The target, a phage-related protein from Lactobacillaceae: MSNKQKMVVAYPAIFTPEENGGYLIEFPDIQGAFTGINNDDLGYGMEMASEVLGLTVADYLESGDDLSKPTAVNKVKHKEGSFVTLVSTDVSKYLDNQKLVKKTLTIPKWANQKAIKENINFSALLTKAILDYN

The starting minibinder: MRRRSRRVLIGFAFIAERQMKKVEEIEDLDEEDREKLKEIKEEFDELVEQYRALEEGGDFDPSDWRDLIRLLRIVFDEVLEILRKS

Backbone model:
């Protein structure tokens, strides 16, 4: 059984239609996370949103810049004609994994036994927990 | 090996050009914003030429794409701010 090793994040995106077709796609919680599509294919737009989210979050993490918590999708302010949707991505696809460090940790015996029984990847679990930490 | 999404850069170039056109059509844009837009457009054009040179050269370095995308996004945050106050 494989461990859950993905680094999935989810942020609201605002899709704003352009006058002659297409959409501006932007993430209100992440400065610089935006792109556009030149057609009305929202399936393609969702793929583009997922890619720009993953690429931009990876850049924030690798640079050490602070990453804001996602705003609840129903609390995002947006103008008439635009819409808000939740976009998710696996950030691990966009990270540079060549700068790894080693940490030696001590955990309670019960926690270690549970991790072994469930075949937990310690590094992956810790990395995900750090990503989600507030 | 990390994957790069070339289509995100293409989508950004598309939308950035449209936003620039909207700003150029504002009849009452003050002189400070007009000068800022001129500087932004010059920087945008230079970055696009760097992108084209990398693509035509055949040697793709993933770090160059990431830096280019980051710079383009920073530059265009100001264009979006100008449009929002219009």
């Amino acid at each position: 059984m494989s461990n859950k090793q993905k680094m999935v994040v989810a942020y609201p995106a605002i899709f704003t239609p352009e006058e002659n077709g297409g959409y501006l796609i932007e993430f209100p919680d992440i400065q610089g996370a935006f792109t556009g599509i030149n057609n009305d294919d929202l399936g393609y737009g969702m793929e583009m949103a997922s890619e720009v989210l993953g690429l931009t979050v990876a850049d924030y993490l690798e640079s050490g810049d602070d990453l804001s918590k996602p705003t609840a999708v129903n609390k995002v302010k947006h103008k008439e004609g635009s819409f808000v949707t939740l976009v998710s991505t696996d950030v691990s696809k966009y990270l540079d994994n060549q700068k790894l460090v080693k940490k030696t940790l001590t955990i309670p015996k019960w926690a270690n036994q549970k991790a072994i029984k469930e075949n937990i990847n310690f590094s992956a679990l810790l990395t995900k927990a750090i990503l989600d930490y507030n | 090996m990390r994957r790069r999404s070339r289509r995100v850069l293409i989508g950004f170039a598309f939308i950035a050009e449209r936003q620039m056109k909207k700003v150029e059509e504002i009849e009452d844009l003050d002189e400070e914003d007009r000068e800022k837009l001129k500087e932004i457009k010059e920087e945008f054009d230079e970055l696009v030429e760097q992108y084209r040179a990398l693509e035509e050269g055949g040697d793709f370095d993933p770090s160059d794409w990431r830096d280019l995308i980051r710079l383009l996004r920073i530059v265009f945050d100001e264009v979006l701010e100008i449009l929002r106050k219009s």

The target site combines hydrophobic residues, including Phe34 and Ile37 on a strand and Met48, Val52 and Leu55 on a helix, with acidic ones such as Glu18, Glu51 and Asp59. The binder meets it with helices 1 and 3. Each design edits the best so far, the incumbent. All structures and effects on binding here are computed, not measured.

Does the I69F design bind less or more avidly than the starting incumbent?

Result: About equally avidly, by prediction. In helix 3, Ile69 rests against target Leu55, whereas phenylalanine only grazes Leu55 and Val52. The larger side chain appears to fit no better, and isoleucine stays.

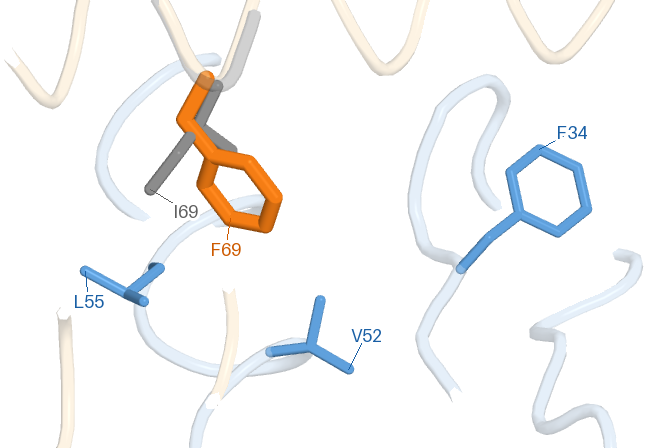
The I69F edit, with the old side chain gray, the new one orange, and target Phe34, Val52 and Leu55 blue. Each close-up shows one of several predicted models, with close polar atoms joined by dashes; the text follows the consensus of the predictions, so the two can differ.

Can you tell me whether F12I affects binding?

Result: It seems to: predicted binding improves. This helix 1 position keeps its contact with target Phe34 and its backbone hydrogen bond to Thr35, and now also nestles against Thr35. Binder Gly11 and Arg18 gain hydrogen bonds to target Gly36 and Asn38 respectively, and binder Ile15 reaches Phe34. The smaller side chain may let the helix settle closer to the strand. F12I is carried forward.

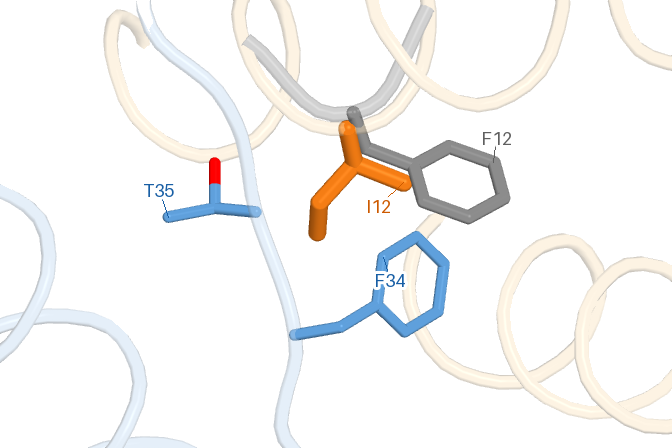
The F12I edit with target Phe34 and Thr35.

Would you estimate that S5Y improves, impairs or maintains binding?

Result: Likely maintains, as modelled. Ser5 in helix 1 hydrogen-bonds to target Glu51, while tyrosine leans on Leu55 instead. Helix 3 gains contacts, but binder Val8 and Gly11 lose backbone hydrogen bonds to the target strand. The changes may cancel, and the incumbent stands.

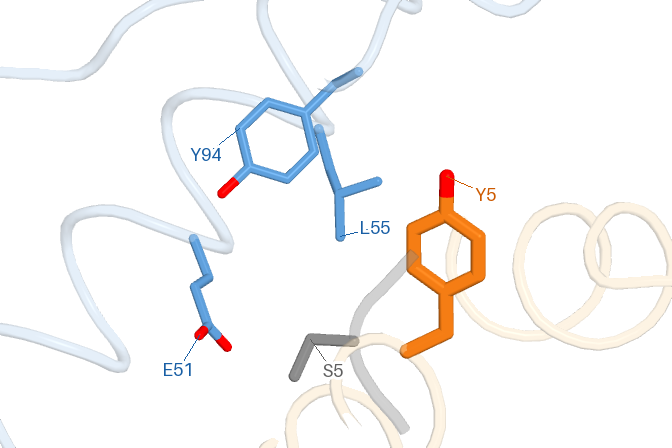
The S5Y edit with target Glu51, Leu55 and Tyr94.

May I ask whether R66K makes binding less or more avid?

Result: Predicted binding is about equal. Arg66 in helix 3 forms salt bridges with target Asp59 and Glu62, and lysine keeps only the latter. A positive charge may be enough here, but the edit is not kept.

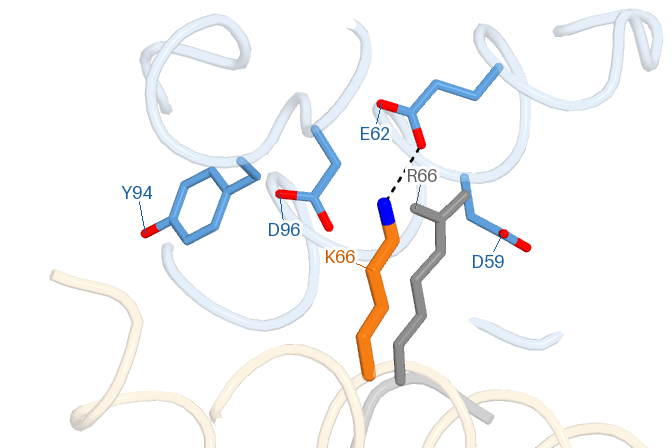
The R66K edit with target Asp59, Glu62, Tyr94 and Asp96.

Does R18L affect how the binder binds?

Result: It doesn't appear to in the prediction. Arg18 in helix 1 forms a salt bridge with target Glu18 and hydrogen-bonds to Asn38 and the Gly21 backbone. Leucine preserves only the packing against Glu18, suggesting that those polar links are dispensable. The incumbent keeps arginine.

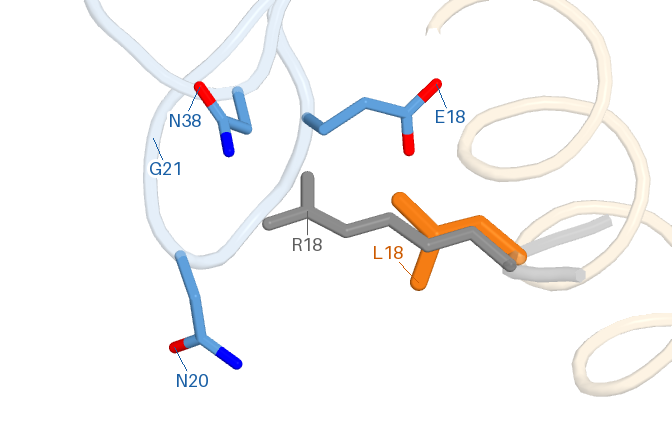
The R18L edit with target Glu18, Asn20, Gly21 and Asn38.

Will R4A improve, impair or maintain binding?

Result: It is expected to maintain it. Arg4, early in helix 1, merely brushes target Tyr94, and alanine makes no lasting contact. There seems to be little to lose, and the incumbent stays.

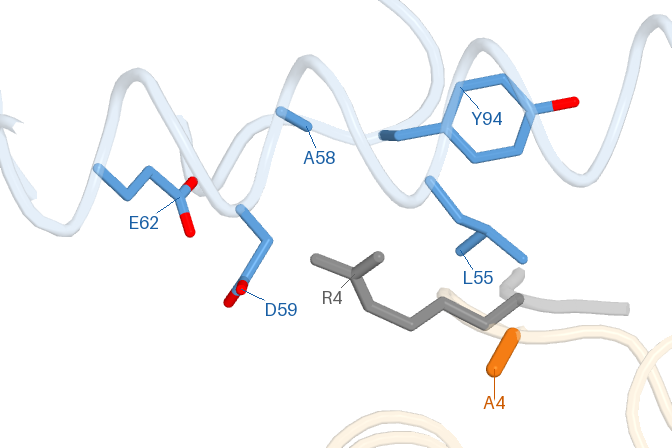
The R4A edit with target Leu55, Ala58, Asp59, Glu62 and Tyr94.

Does the F14I design bind less or more avidly than the incumbent?

Result: Far less avidly, by prediction. Phe14 in helix 1 lies against target Ile37 and Asn38. With isoleucine, the binder cannot be placed reliably, so there are no new contacts to interpret. Perhaps a branched side chain cannot cover this surface as a flat ring does. Phe14 stays.

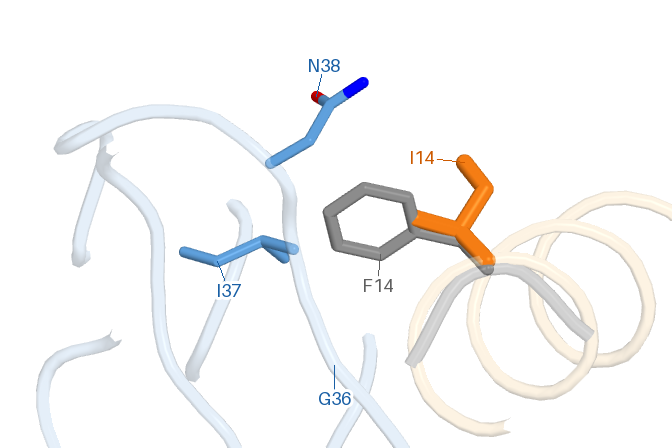
The F14I edit with target Gly36, Ile37 and Asn38.

Can you tell me whether R4L changes binding?

Result: It doesn't appear to, as computed. Leucine gives up arginine's faint touch on target Tyr94 and finds no stable partner, so its hydrophobic surface seems to go unused. The edit is set aside.

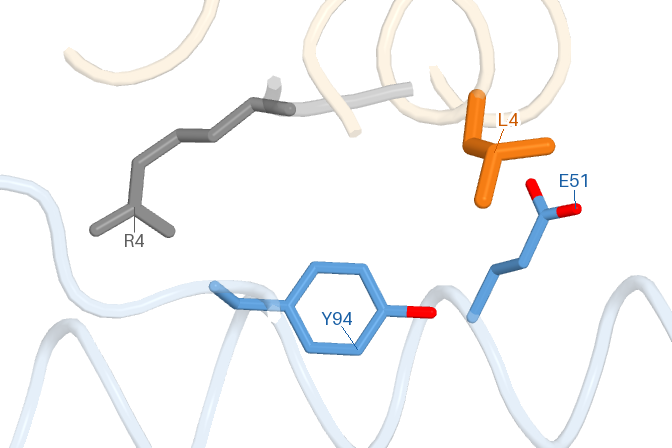
The R4L edit with target Glu51 and Tyr94, the old binder laid onto the new pose.

What is your estimate for F14R: improved, impaired or maintained binding?

Result: Likely impaired, by a large predicted margin. Once arginine replaces the ring that meets target Ile37 and Asn38, no trustworthy binding arrangement emerges. Neither a branched hydrophobe nor a long cation substitutes, which suggests that the ring's shape matters. The edit is dropped.

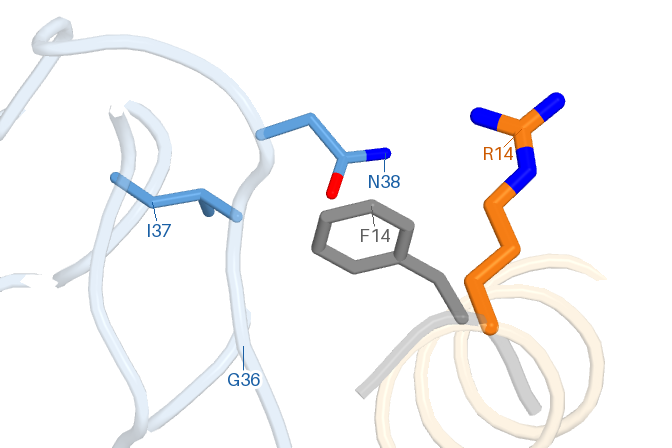
The F14R edit with target Gly36, Ile37 and Asn38.

Is the R4K design a less or more avid binder than the incumbent?

Result: About equally avid, as modelled. Lysine exchanges the glancing contact with target Tyr94 for a place against Glu51. Binder Arg66 gains a hydrogen bond to the Tyr94 backbone but loses its salt bridge to target Asp59. Position 4 looks tolerant, and the incumbent is unchanged.

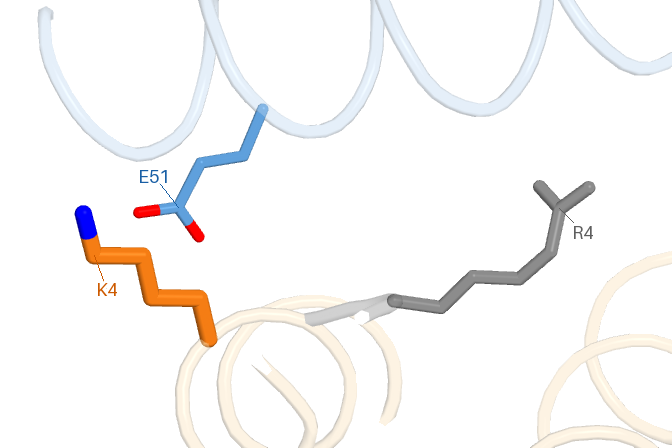
The R4K edit with target Glu51, the old binder laid onto the new pose.

Does R18Y affect binding?

Result: It seems to: predicted binding weakens sharply. Arginine engages target Glu18, Gly21 and Asn38, whereas the tyrosine design has no dependable fit. Since leucine is tolerated, lost charge alone is an unlikely cause, and the bulky, rigid ring may be hard to accommodate. Arg18 remains.

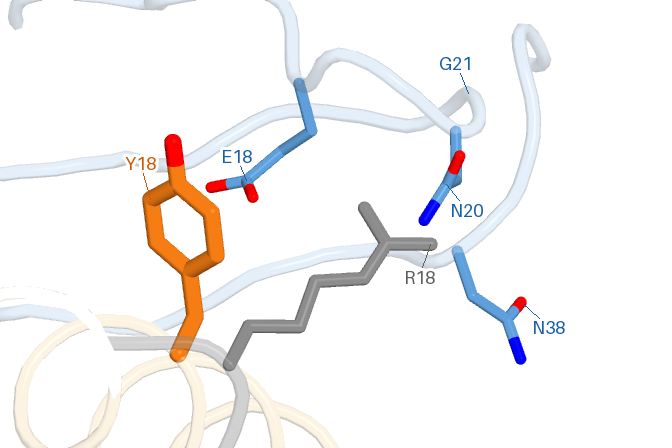
The R18Y edit with target Glu18, Asn20, Gly21 and Asn38.

Would you expect R3Y to improve, impair or maintain binding?

Result: Likely maintain, by computation. Arg3, in a binder loop, sits near the similarly charged target Lys4. Tyrosine removes that pairing and settles against target Tyr94. Both changes look helpful, so these contacts do not explain the lack of gain. The edit is not adopted.

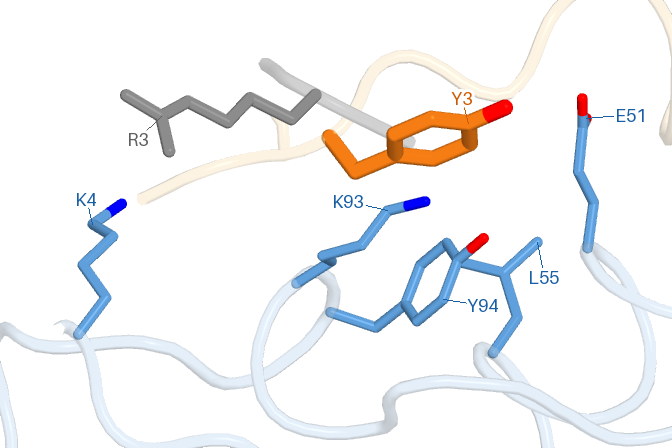
The R3Y edit with target Lys4, Glu51, Leu55, Lys93 and Tyr94.

May I ask whether the L72Y design binds less or more avidly?

Result: Far more avidly, by prediction. Yet leucine and tyrosine alike only skim target Phe34 from helix 3, so direct contact does not explain it. Binder Arg66 loses its salt bridge to target Glu62, but now lies against target Leu55 and hydrogen-bonds to the backbones of Leu55 and Tyr94. Tyrosine may act indirectly by shifting how the helix sits. This design becomes the incumbent.

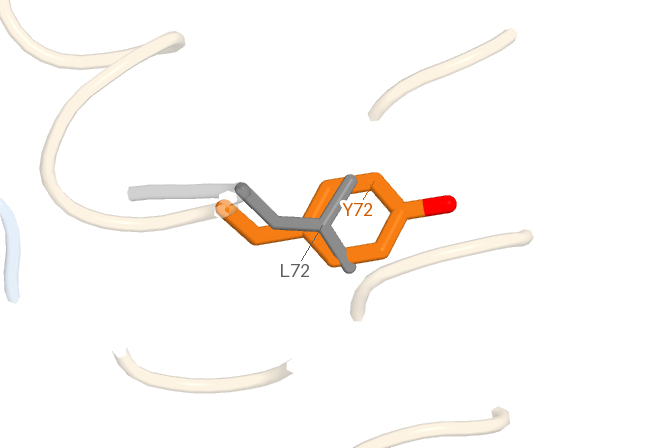
The L72Y edit, with no target residue close enough to be drawn.

Can you tell me whether R73E affects binding?

Result: It seems to: modelled binding weakens greatly. Arg73 in helix 3 contacts target Gly32 and Thr56 and forms a salt bridge with Asp59. Glutamate retains only the Gly32 contact. Shorter reach and a negative charge near Asp59 are plausible causes. The edit is discarded.

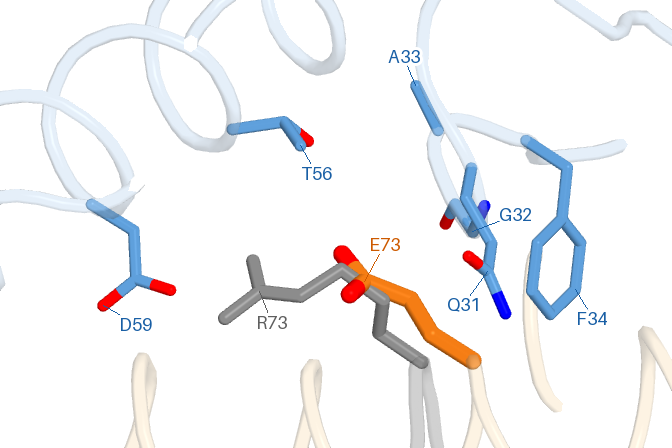
The R73E edit with target Gln31, Gly32, Ala33, Phe34, Thr56 and Asp59.

Would you estimate that F76M improves, impairs or maintains binding?

Result: Likely improves, as computed. Both side chains press against target Phe34 from helix 3. Flexible methionine may adapt better to that ring, but the contacts do not account for the gain: binder Val8 and Ile12 even lose backbone hydrogen bonds to target Thr35. F76M is carried forward.

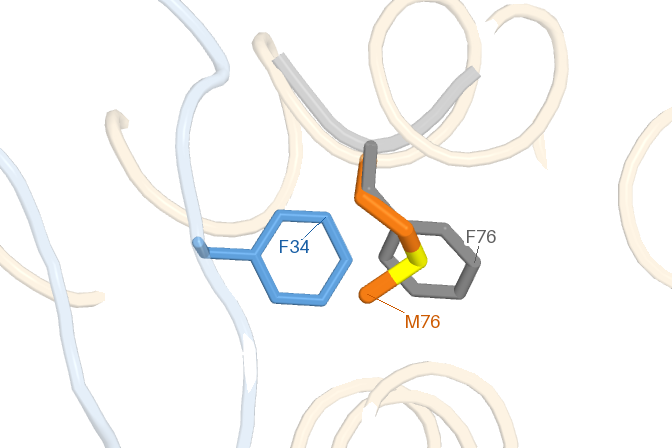
The F76M edit with target Phe34.

Does the Q19E design bind less or more avidly than the incumbent?

Result: Less avidly, by prediction. Gln19 in helix 1 hydrogen-bonds to target Glu18. Glutamate puts a negative charge beside that acid, and binder Arg18 also loses its salt bridge to it. As the two side chains are similar in size, repulsion is the likely cause. Gln19 stays.

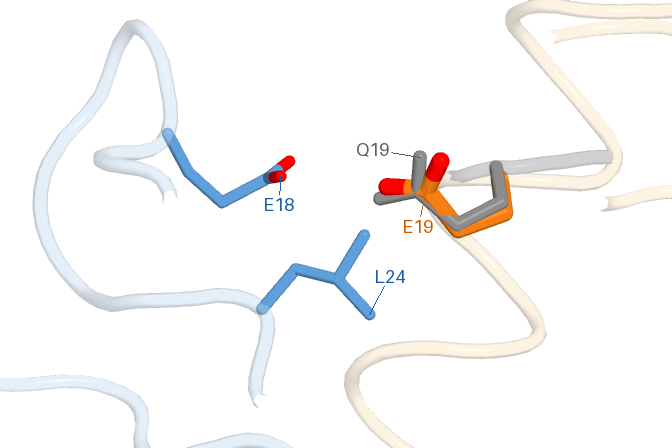
The Q19E edit with target Glu18 and Leu24.

The best design overall combines F12I, L72Y and F76M, and is predicted to bind far better than the start, with a confidently modelled interface: MRRRSRRVLIGIAFIAERQMKKVEEIEDLDEEDREKLKEIKEEFDELVEQYRALEEGGDFDPSDWRDLIRLYRIVMDEVLEILRKS

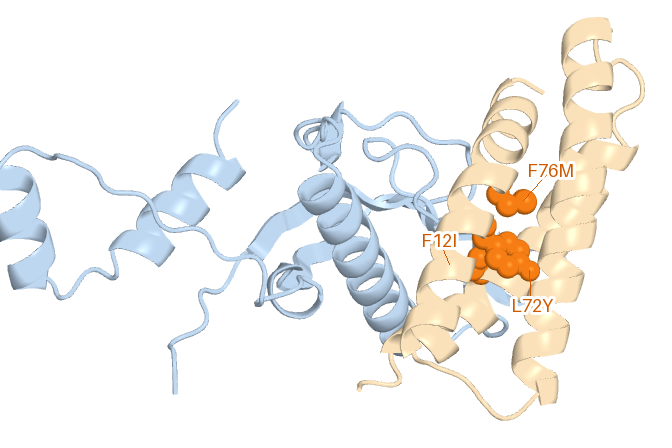
The final complex, with the target pale blue, the binder pale orange and the side chains that differ from the start as orange spheres.

What, then, does this target want from a binder? The predictions favor hydrophobic cover for target Phe34, with isoleucine at binder position 12 and methionine at 76 each preferred to phenylalanine. Binder Ile15, Ala16 and Leu80 complete that cover, and Val8 meets the target helix, though these are untested. The predictions also favor phenylalanine at 14, against target Ile37 and Asn38, and tyrosine at 72, whose benefit seems indirect.

Around this core, they favor positive or neutral polar partners for the target's acids: binder Arg73 for Asp59 and binder Gln19 for Glu18. Binder Arg7, Lys22, Arg66, Arg70 and Arg84 add modelled salt bridges, with lysine tolerated at 66. The edits tried at positions 3, 4, 5 and 69 offer little. The predictions argue against glutamate at 19 or 73, isoleucine or arginine at 14, and tyrosine at 18, where arginine or leucine serves.